# Antibody Fv designs against a Planctomycetota RNA-binding protein

The target was an RNA-binding protein from a Planctomycetota bacterium, possibly a single domain of it.

Target sequence: MAGSNEISRRDGLTLAQAVKAAGLAETGGQGKFIIREGQIRVNGVPETKPGAQLKVGDRIAMDGEPEWIVTE

Starting Fv, numbered sequentially along each chain: VH: EVQLVESGGGLVQPGGSLRLSCAASGFTSSEAEMHWVRQAPGKGLEWVAGIFLSSGYTYYADSVKGRFTISADTSKNTAYLQMNSLRAEDTAVYYCAREDMESPDAMAYWGQGTLVTVSS VL: DIQMTQSPSSLSASVGDRVTITCRASQDIVNFLAWYQQKPGKAPKLLISWANSLQSGVPSRFSGSGSGTDFTLTISSLQPEDFATYYCQQEDDLPLTFGQGTKVEIK

This is the structural model for those sequences.
């Protein structure tokens, strides 16, 4: 595990961008598919919208993977 | 060299049923979505249903939920649309389309369409 | 549901004209937008995905732009084979939805 599983929100962060940044998907297209399938949870709830805007403090999870947290 | 071919369209009475098939050839991966998109005569495109081939997960437009069922048989490289309780407003050309996971991020492959007419 | 509204519904243009078609989403869809071309009696053909990524084999006179809620398809110099109906489609939220179409006709 990396010492910190964090993704900076900066000017804005979509779920698709976060999934790719976290290495849960290799491409944007792959990220779109796994999100639409419901494999990604935001704060414990499946999120199927790839363009969902994330907030600081949001937690992103996928079964079998470390959890990630959105930061500034 | 890739191809999608729809079949099974025809004339059916209101309340009837019809099963559409979409035979795929030339595709080497199950990492894709298959979609049904319909177009009523003289009208625009309307997405109907989708299936993720890898997981079998399905989803539907509200206008067909509970009446239509999308499915796939990967051993036959074929997707299906079972249409029950048909209504006049279901009259359309039905296209199947494929969206590959790796590229592009849209419906890049389409069949020629099959006409479904729901009329007394 | 995300509603997609195209403008104009139809237009008349001459060969060589610059044509611009707009598409507005009822909510922010980032860049999850595709453009399709459809000729009478034929299946739609994908032109652009991710708002501005040209599909292989599509002529460079086609371009897409925009993000968020406002998107544009541009044909820089209209050719005879470009007379068709164009549809935008969002891929951000289920159900997937299309715009109502823009018919491009010869003047």
């Amino acid at each position: 595990m990396a010492g910190s599983n964090e993704i900076s929100r900066r000017d804005g962060l979509t779920l698709a961008q976060a999934v790719k940044a976290a290495g849960l998907a290799e491409t944007g297209g792959q990220g779109k598919f796994i999100i639409r399938e419901g494999q990604i949870r935001v704060n414990g709830v499946p999120e199927t919208k790839p363009g969902a805007q994330l907030k600081v403090g949001d937690r992103i999870a996928m079964d079998g993977e470390p959890e990630w947290i959105v930061t500034e | 060299e890739v191809q999608l071919v729809e079949s099974g369209g025809g004339l059916v009475q209101p309340g009837g049923s019809l099963r559409l098939s979409c035979a795929a050839s030339g595709f080497t991966s199950s990492e894709a979505e298959m979609h049904w998109v319909r177009q009523a005569p003289g009208k625009g495109l309307e997405w109907v249903a989708g299936i993720f081939l890898s997981s079998g997960y399905t989803y539907y437009a509200d206008s067909v939920k509970g009446r239509f069922t999308i499915s796939a048989d990967t051993s036959k490289n074929t997707a299906y649309l079972q249409m029950n309780s048909l209504r006049a407003e279901d009259t359309a050309v039905y296209y199947c389309a494929r969206e590959d996971m790796e590229s592009p991020d849209a419906m890049a492959y389409w069949g020629q369409g099959t006409l479904v007419t729901v009329s007394s | 549901d995300i509603q997609m509204t195209q403008s104009p519904s139809s237009l008349s243009a001459s060969v060589g004209d610059r044509v611009t078609i707009t598409c507005r989403a009822s909510q922010d869809i980032v860049n999850f937008l595709a453009w399709y071309q459809q000729k009478p009696g034929k299946a739609p053909k994908l032109l652009i995905s991710w708002a501005n990524s040209l599909q292989s084999g599509v002529p460079s006179r086609f371009s897409g732009s925009g993000s968020g809620t406002d998107f544009t398809l541009t044909i820089s110099s209209l050719q005879p084979e470009d007379f068709a109906t164009y549809y935008c489609q969002q891929e951000d939220d289920l159900p997937l939805t299309f715009g109502q179409g823009t018919k491009v006709e010869i003047k």

All structures and outcomes here were predicted by computation, and none was measured in an experiment.

## Heavy F to D at position 52, heavy Y to W at position 59

This variant underperformed the baseline, the starting design, by a wide margin in silico. Heavy F52 had rested against target R36 and E37, while heavy Y59 only grazed R36. The variant could not be placed reliably, so its contacts were unknown. Aspartate removed a broad packing surface and put a negative charge near target E37, which may have hurt, though the bulkier tryptophan could also have contributed.

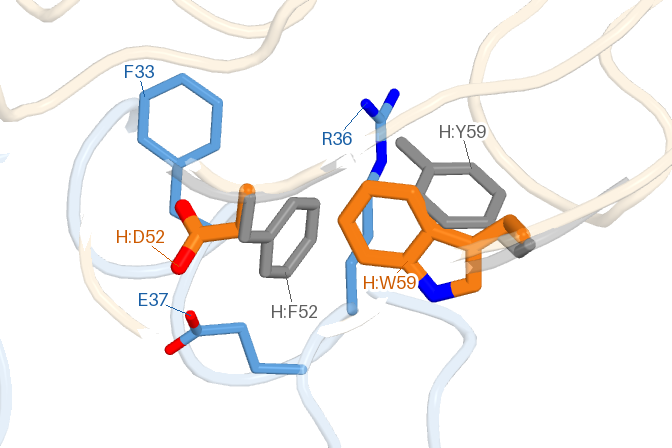
Heavy F to D at position 52 and Y to W at position 59, overlaid on the baseline pose by target F33, R36 and E37, with old side chains gray, new ones orange and target residues blue. Dashes in these pictures mark polar contacts in a single prediction; the description keeps to bonds found in a majority of the models.

## Heavy Y to N at position 59, light D to S at position 92

In silico, the pair underperformed the baseline. Light D92 had lain against target K49, formed a salt bridge with it and hydrogen-bonded to the backbone of G51. Serine is shorter and uncharged, so it could not keep that bridge. This seemed a greater loss than heavy Y59's faint contact with target R36, but no dependable pose emerged to support that reading.

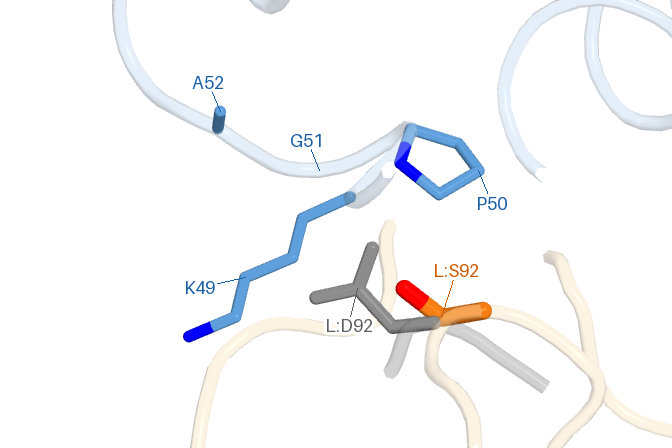
Light D to S at position 92, with target K49, P50, G51 and A52.

## Heavy D to F at position 105, light D to M at position 93

These swaps also underperformed in silico and left the binding geometry uncertain. Heavy D105 had met target K32 through packing and a backbone hydrogen bond, and light D93 had leaned on target K49. Both swaps put a hydrophobic side chain in place of an acid beside a lysine, plausibly weakening the charge match.

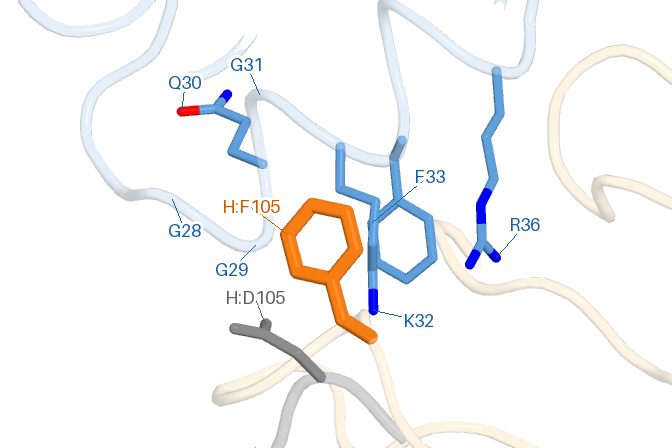
Heavy D to F at position 105, superimposed on the baseline pose near target G28 to F33 and R36.

## Heavy M to G at position 101, light D to Y at position 92

The baseline outperformed this variant in silico. Heavy M101 had covered Q30 and F33 on a target helix, and glycine had no side chain to do the same. Tyrosine at light 92 gave up the charge that paired with target K49. With no trustworthy pose, either loss could have been responsible.

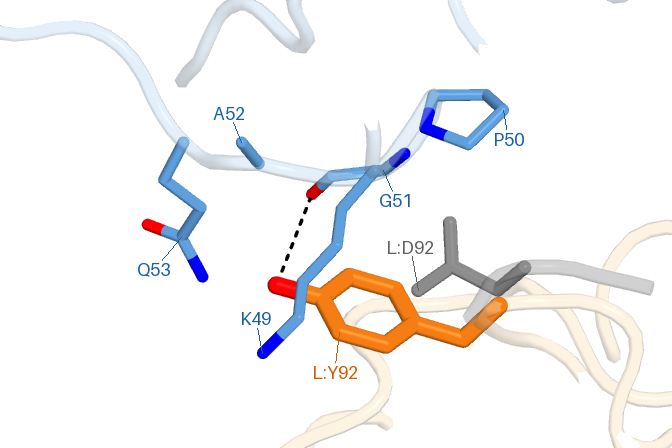
Light D to Y at position 92, beside target K49 to Q53.

## Heavy E to Y at position 33, light Q to S at position 27

Together these swaps underperformed in silico, and the model did not settle on a pose. Heavy E33 had packed against target F33 and formed a salt bridge with target R36. Tyrosine could in principle pack but could not supply the charge. Light Q27 had only brushed target K49, making the heavy swap the likelier cause.

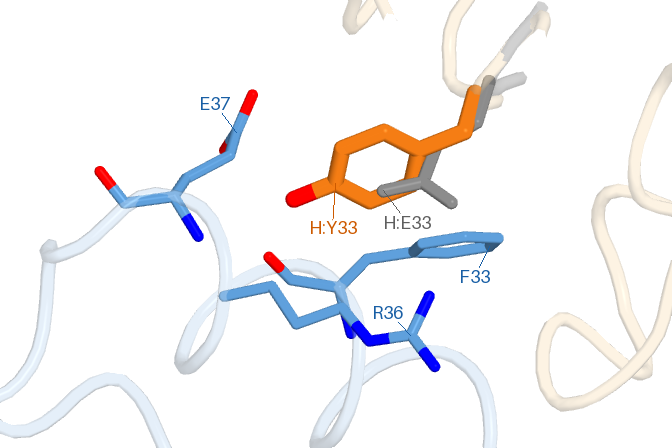
Heavy E to Y at position 33, laid over the baseline pose with target F33, R36 and E37.

## Heavy F to Q at position 52, light L to Y at position 96

The variant underperformed severely in silico, with no reliable placement. Glutamine lacked the flat ring that heavy F52 had set against target R36 and E37. Light L96 had been just within reach of R36, and tyrosine may have crowded that spot. The effects could not be separated.

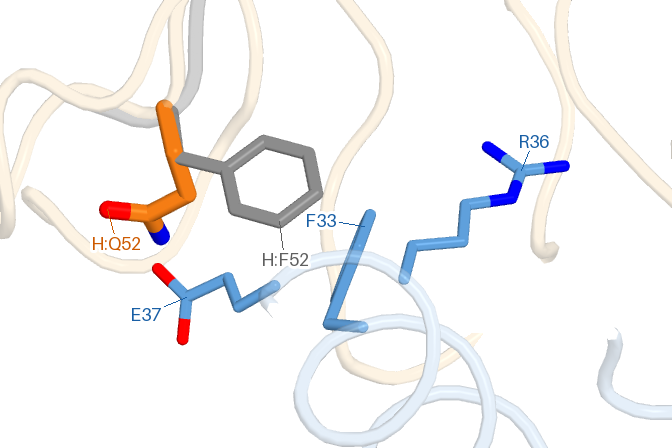
Heavy F to Q at position 52, placed on the baseline pose next to target F33, R36 and E37.

## Heavy S to T at position 55, light D to H at position 93

This combination underperformed the baseline in silico. Heavy S55 had hydrogen-bonded to target E37, and threonine kept the hydroxyl but added a methyl group that might have constrained it. Histidine at light 93 removed an acid next to target K49. The pose was too uncertain to show which mattered.

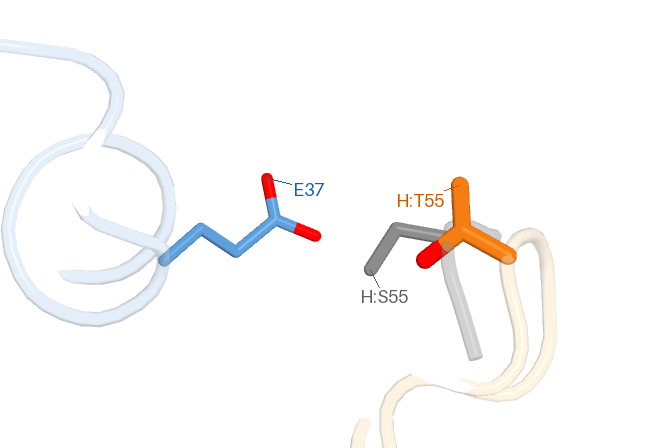
Heavy S to T at position 55, overlaid on the baseline pose near target E37.

## Heavy E to T at position 99, light D to W at position 92

In silico, this variant underperformed by a large margin and had no credible pose. Heavy E99 had formed salt bridges with both target K32 and R36, and light D92 with target K49. Neither threonine nor tryptophan is charged, so the pair probably removed much of the attraction to the target's basic surface.

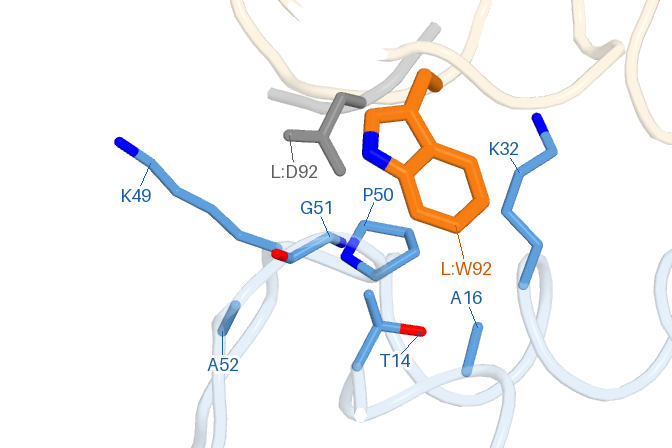
Light D to W at position 92, among target T14, A16, K32 and K49 to A52.

## Heavy S to E at position 55, light D to K at position 93

The baseline far outperformed this pair in silico. Glutamate replaced the serine that had bonded to target E37, and lysine replaced the aspartate lying against target K49. Each swap would bring like charges together. Repulsion was thus a reasonable inference, although the variant's position on the target remained unresolved.

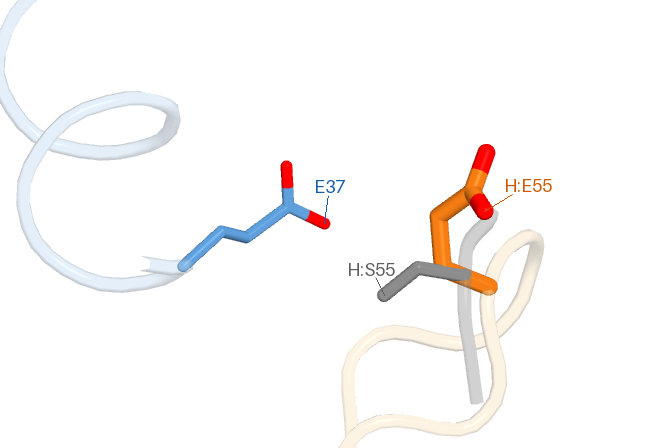
Heavy S to E at position 55, superimposed on the baseline pose beside target E37.

## Heavy E to K at position 31, heavy P to G at position 104

This variant strongly outperformed the baseline in silico, and both swaps were carried forward as the new baseline. Heavy position 31 had no stable target contact before or after. Heavy P104 had none either, but G104 made a backbone hydrogen bond to target K32, and light W50 gained packing against the same lysine.

Proline restricts the backbone, whereas glycine allows many conformations, so CDR-H3 may have become free to settle around target K32. The contacts pointed toward the glycine, but the charge reversal at heavy 31 could have contributed indirectly.

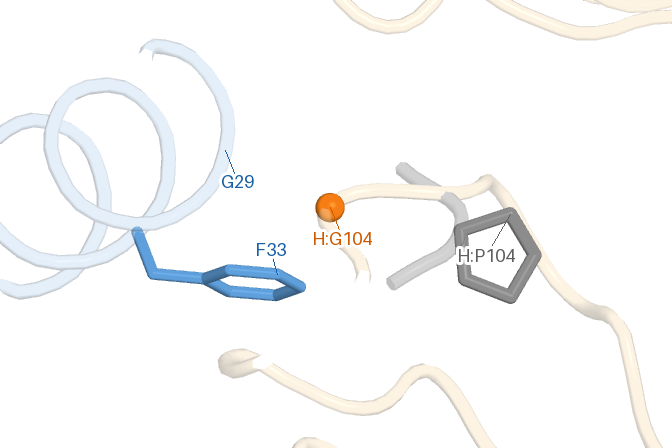
Heavy P to G at position 104, with the old binder laid onto the new pose near target G29 and F33.

## Heavy F to L at position 52, heavy G to K at position 104

Against the new baseline, these swaps underperformed heavily in silico. Heavy F52 had by then spanned target F33, R36 and E37, and leucine offered a smaller surface. Lysine at heavy 104 added bulk and positive charge where glycine's backbone had bonded to target K32. Both were plausible liabilities, but no firm pose was obtained.

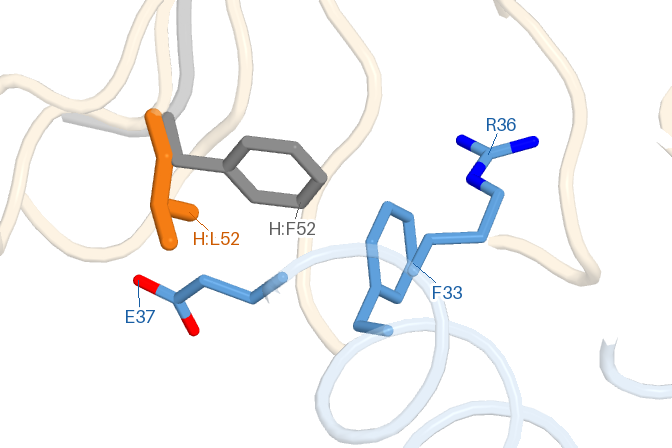
Heavy F to L at position 52, laid over the baseline pose with target F33, R36 and E37.

## Heavy S to H at position 55, heavy D to Y at position 105

The variant greatly underperformed in silico. Heavy S55 had both packed against and hydrogen-bonded to target E37, while H55 bonded to that residue's backbone and lost the packing. Heavy 105 made only marginal contact with target K32 as either aspartate or tyrosine, but neighbouring heavy G104 lost its backbone bond to K32. The larger side chains may have disturbed the fit of both loops.

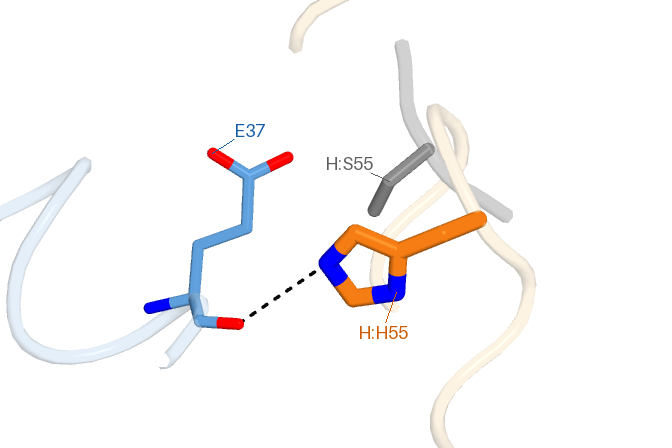
Heavy S to H at position 55, with target E37.

## Heavy S to G at position 54, light L to Q at position 96

This pair outperformed the baseline in silico and replaced it, with both swaps retained. Light L96 had scarcely reached target R36, whereas Q96 hydrogen-bonded to it. A glutamine amide can accept a bond from arginine, which leucine's side chain cannot do.

Heavy S54 had skimmed target E37, and G54 made no lasting contact. Elsewhere, heavy Y59 gained a hydrogen bond to target R36, and light L94 came to rest on target T48. Better polar pairing around R36 was a likely explanation, though neither swap was tried alone.

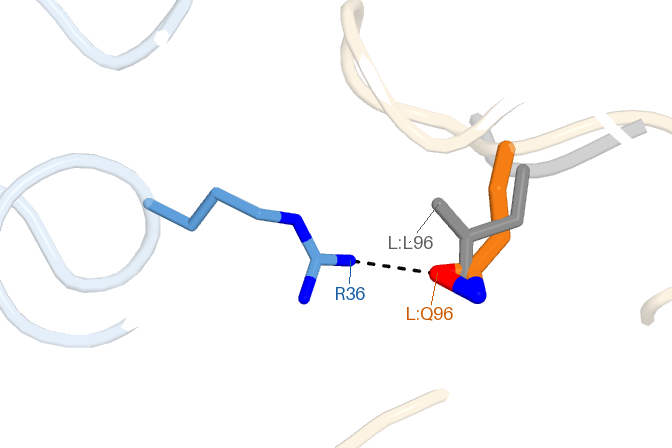
Light L to Q at position 96, with target R36.

## Heavy F to L at position 52, light L to R at position 94

In silico, the updated baseline outperformed this variant by far. Heavy L52 still lay against target F33, R36 and E37, as phenylalanine had. Light R94 traded leucine's packing on target T48 for a hydrogen bond to the backbone of target R36.

Meanwhile, heavy S55 lost its bond to target E37, heavy Y59 its bond to target R36, and light F32 its packing on target K32. The smaller leucine or the added positive charge may have shifted the interface, and the new bond apparently did not compensate.

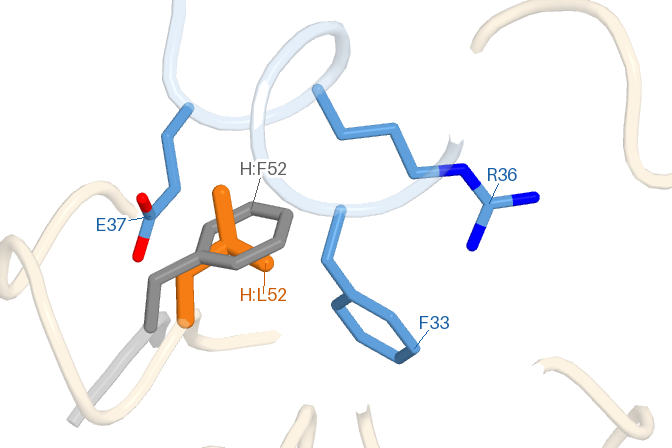
Heavy F to L at position 52, against target F33, R36 and E37.

## Heavy E to L at position 99, light F to V at position 32

These swaps underperformed sharply in silico, so the baseline stood. Heavy L99 only grazed target K32 and F33, where glutamate had formed salt bridges with K32 and R36. Light V32 still met target K32 but no longer covered P50 and G51 as the ring had. Heavy S55 gained packing and a backbone bond with target E37, and heavy D105 a backbone bond with target K32, but these gains seemingly could not offset the losses.

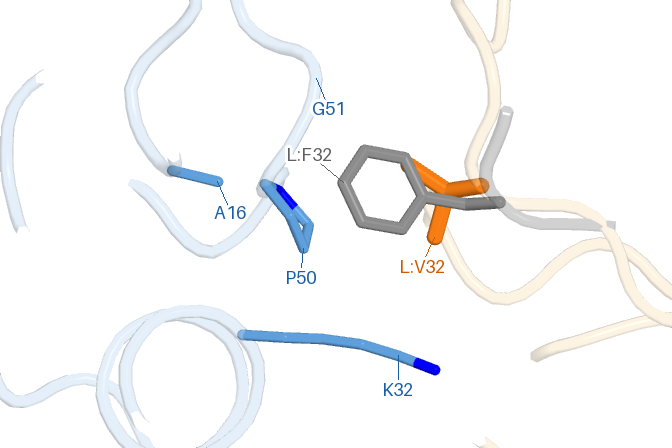
Light F to V at position 32, near target A16, K32, P50 and G51.

## The resulting design

The best design combined heavy E to K at position 31, S to G at position 54 and P to G at position 104 with light L to Q at position 96. It far outperformed the starting design in silico, and its interface was predicted with confidence.

Final sequence: VH: EVQLVESGGGLVQPGGSLRLSCAASGFTSSKAEMHWVRQAPGKGLEWVAGIFLGSGYTYYADSVKGRFTISADTSKNTAYLQMNSLRAEDTAVYYCAREDMESGDAMAYWGQGTLVTVSS VL: DIQMTQSPSSLSASVGDRVTITCRASQDIVNFLAWYQQKPGKAPKLLISWANSLQSGVPSRFSGSGSGTDFTLTISSLQPEDFATYYCQQEDDLPQTFGQGTKVEIK

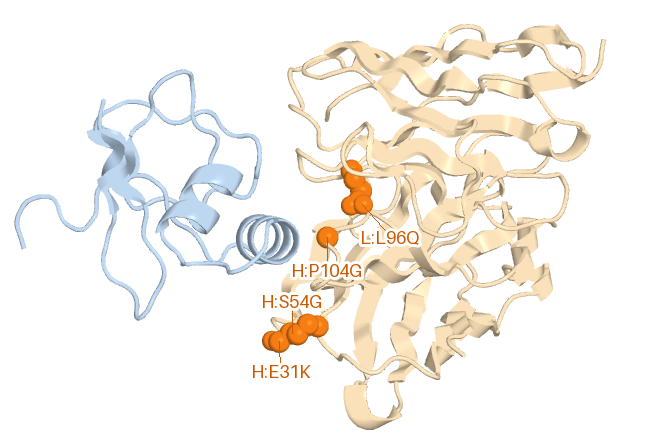
The whole final complex, with the target pale blue, the binder pale orange and side chains that differ from the start as orange spheres.

## What the predictions favored

The predictions favored acids facing the target's basic residues: heavy E99 at K32 and R36, heavy E33 at R36, light E91 at K32, and light D92 at K49. Neutral polar side chains added hydrogen bonds, with heavy Y59 and light Q96 meeting target R36 and the small heavy S55 meeting target E37. Heavy E102 bonded to target Q30, and glycine at heavy 104 offered its backbone to target K32.

Aromatic rings supplied broad packing: heavy F52 over target F33, R36 and E37, light F32 over target K32, P50 and G51, and light W50 over target G28 and K32. Heavy M101 added nonpolar cover at target Q30 and F33, as did light L94 at target T48.

The models argued against removing interface acids, including light D93 and heavy D105, replacing the rings at heavy 52 or light 32, enlarging heavy 55, and placing like charges together. Because every variant carried two swaps, these preferences were inferred from pairs rather than established for single residues.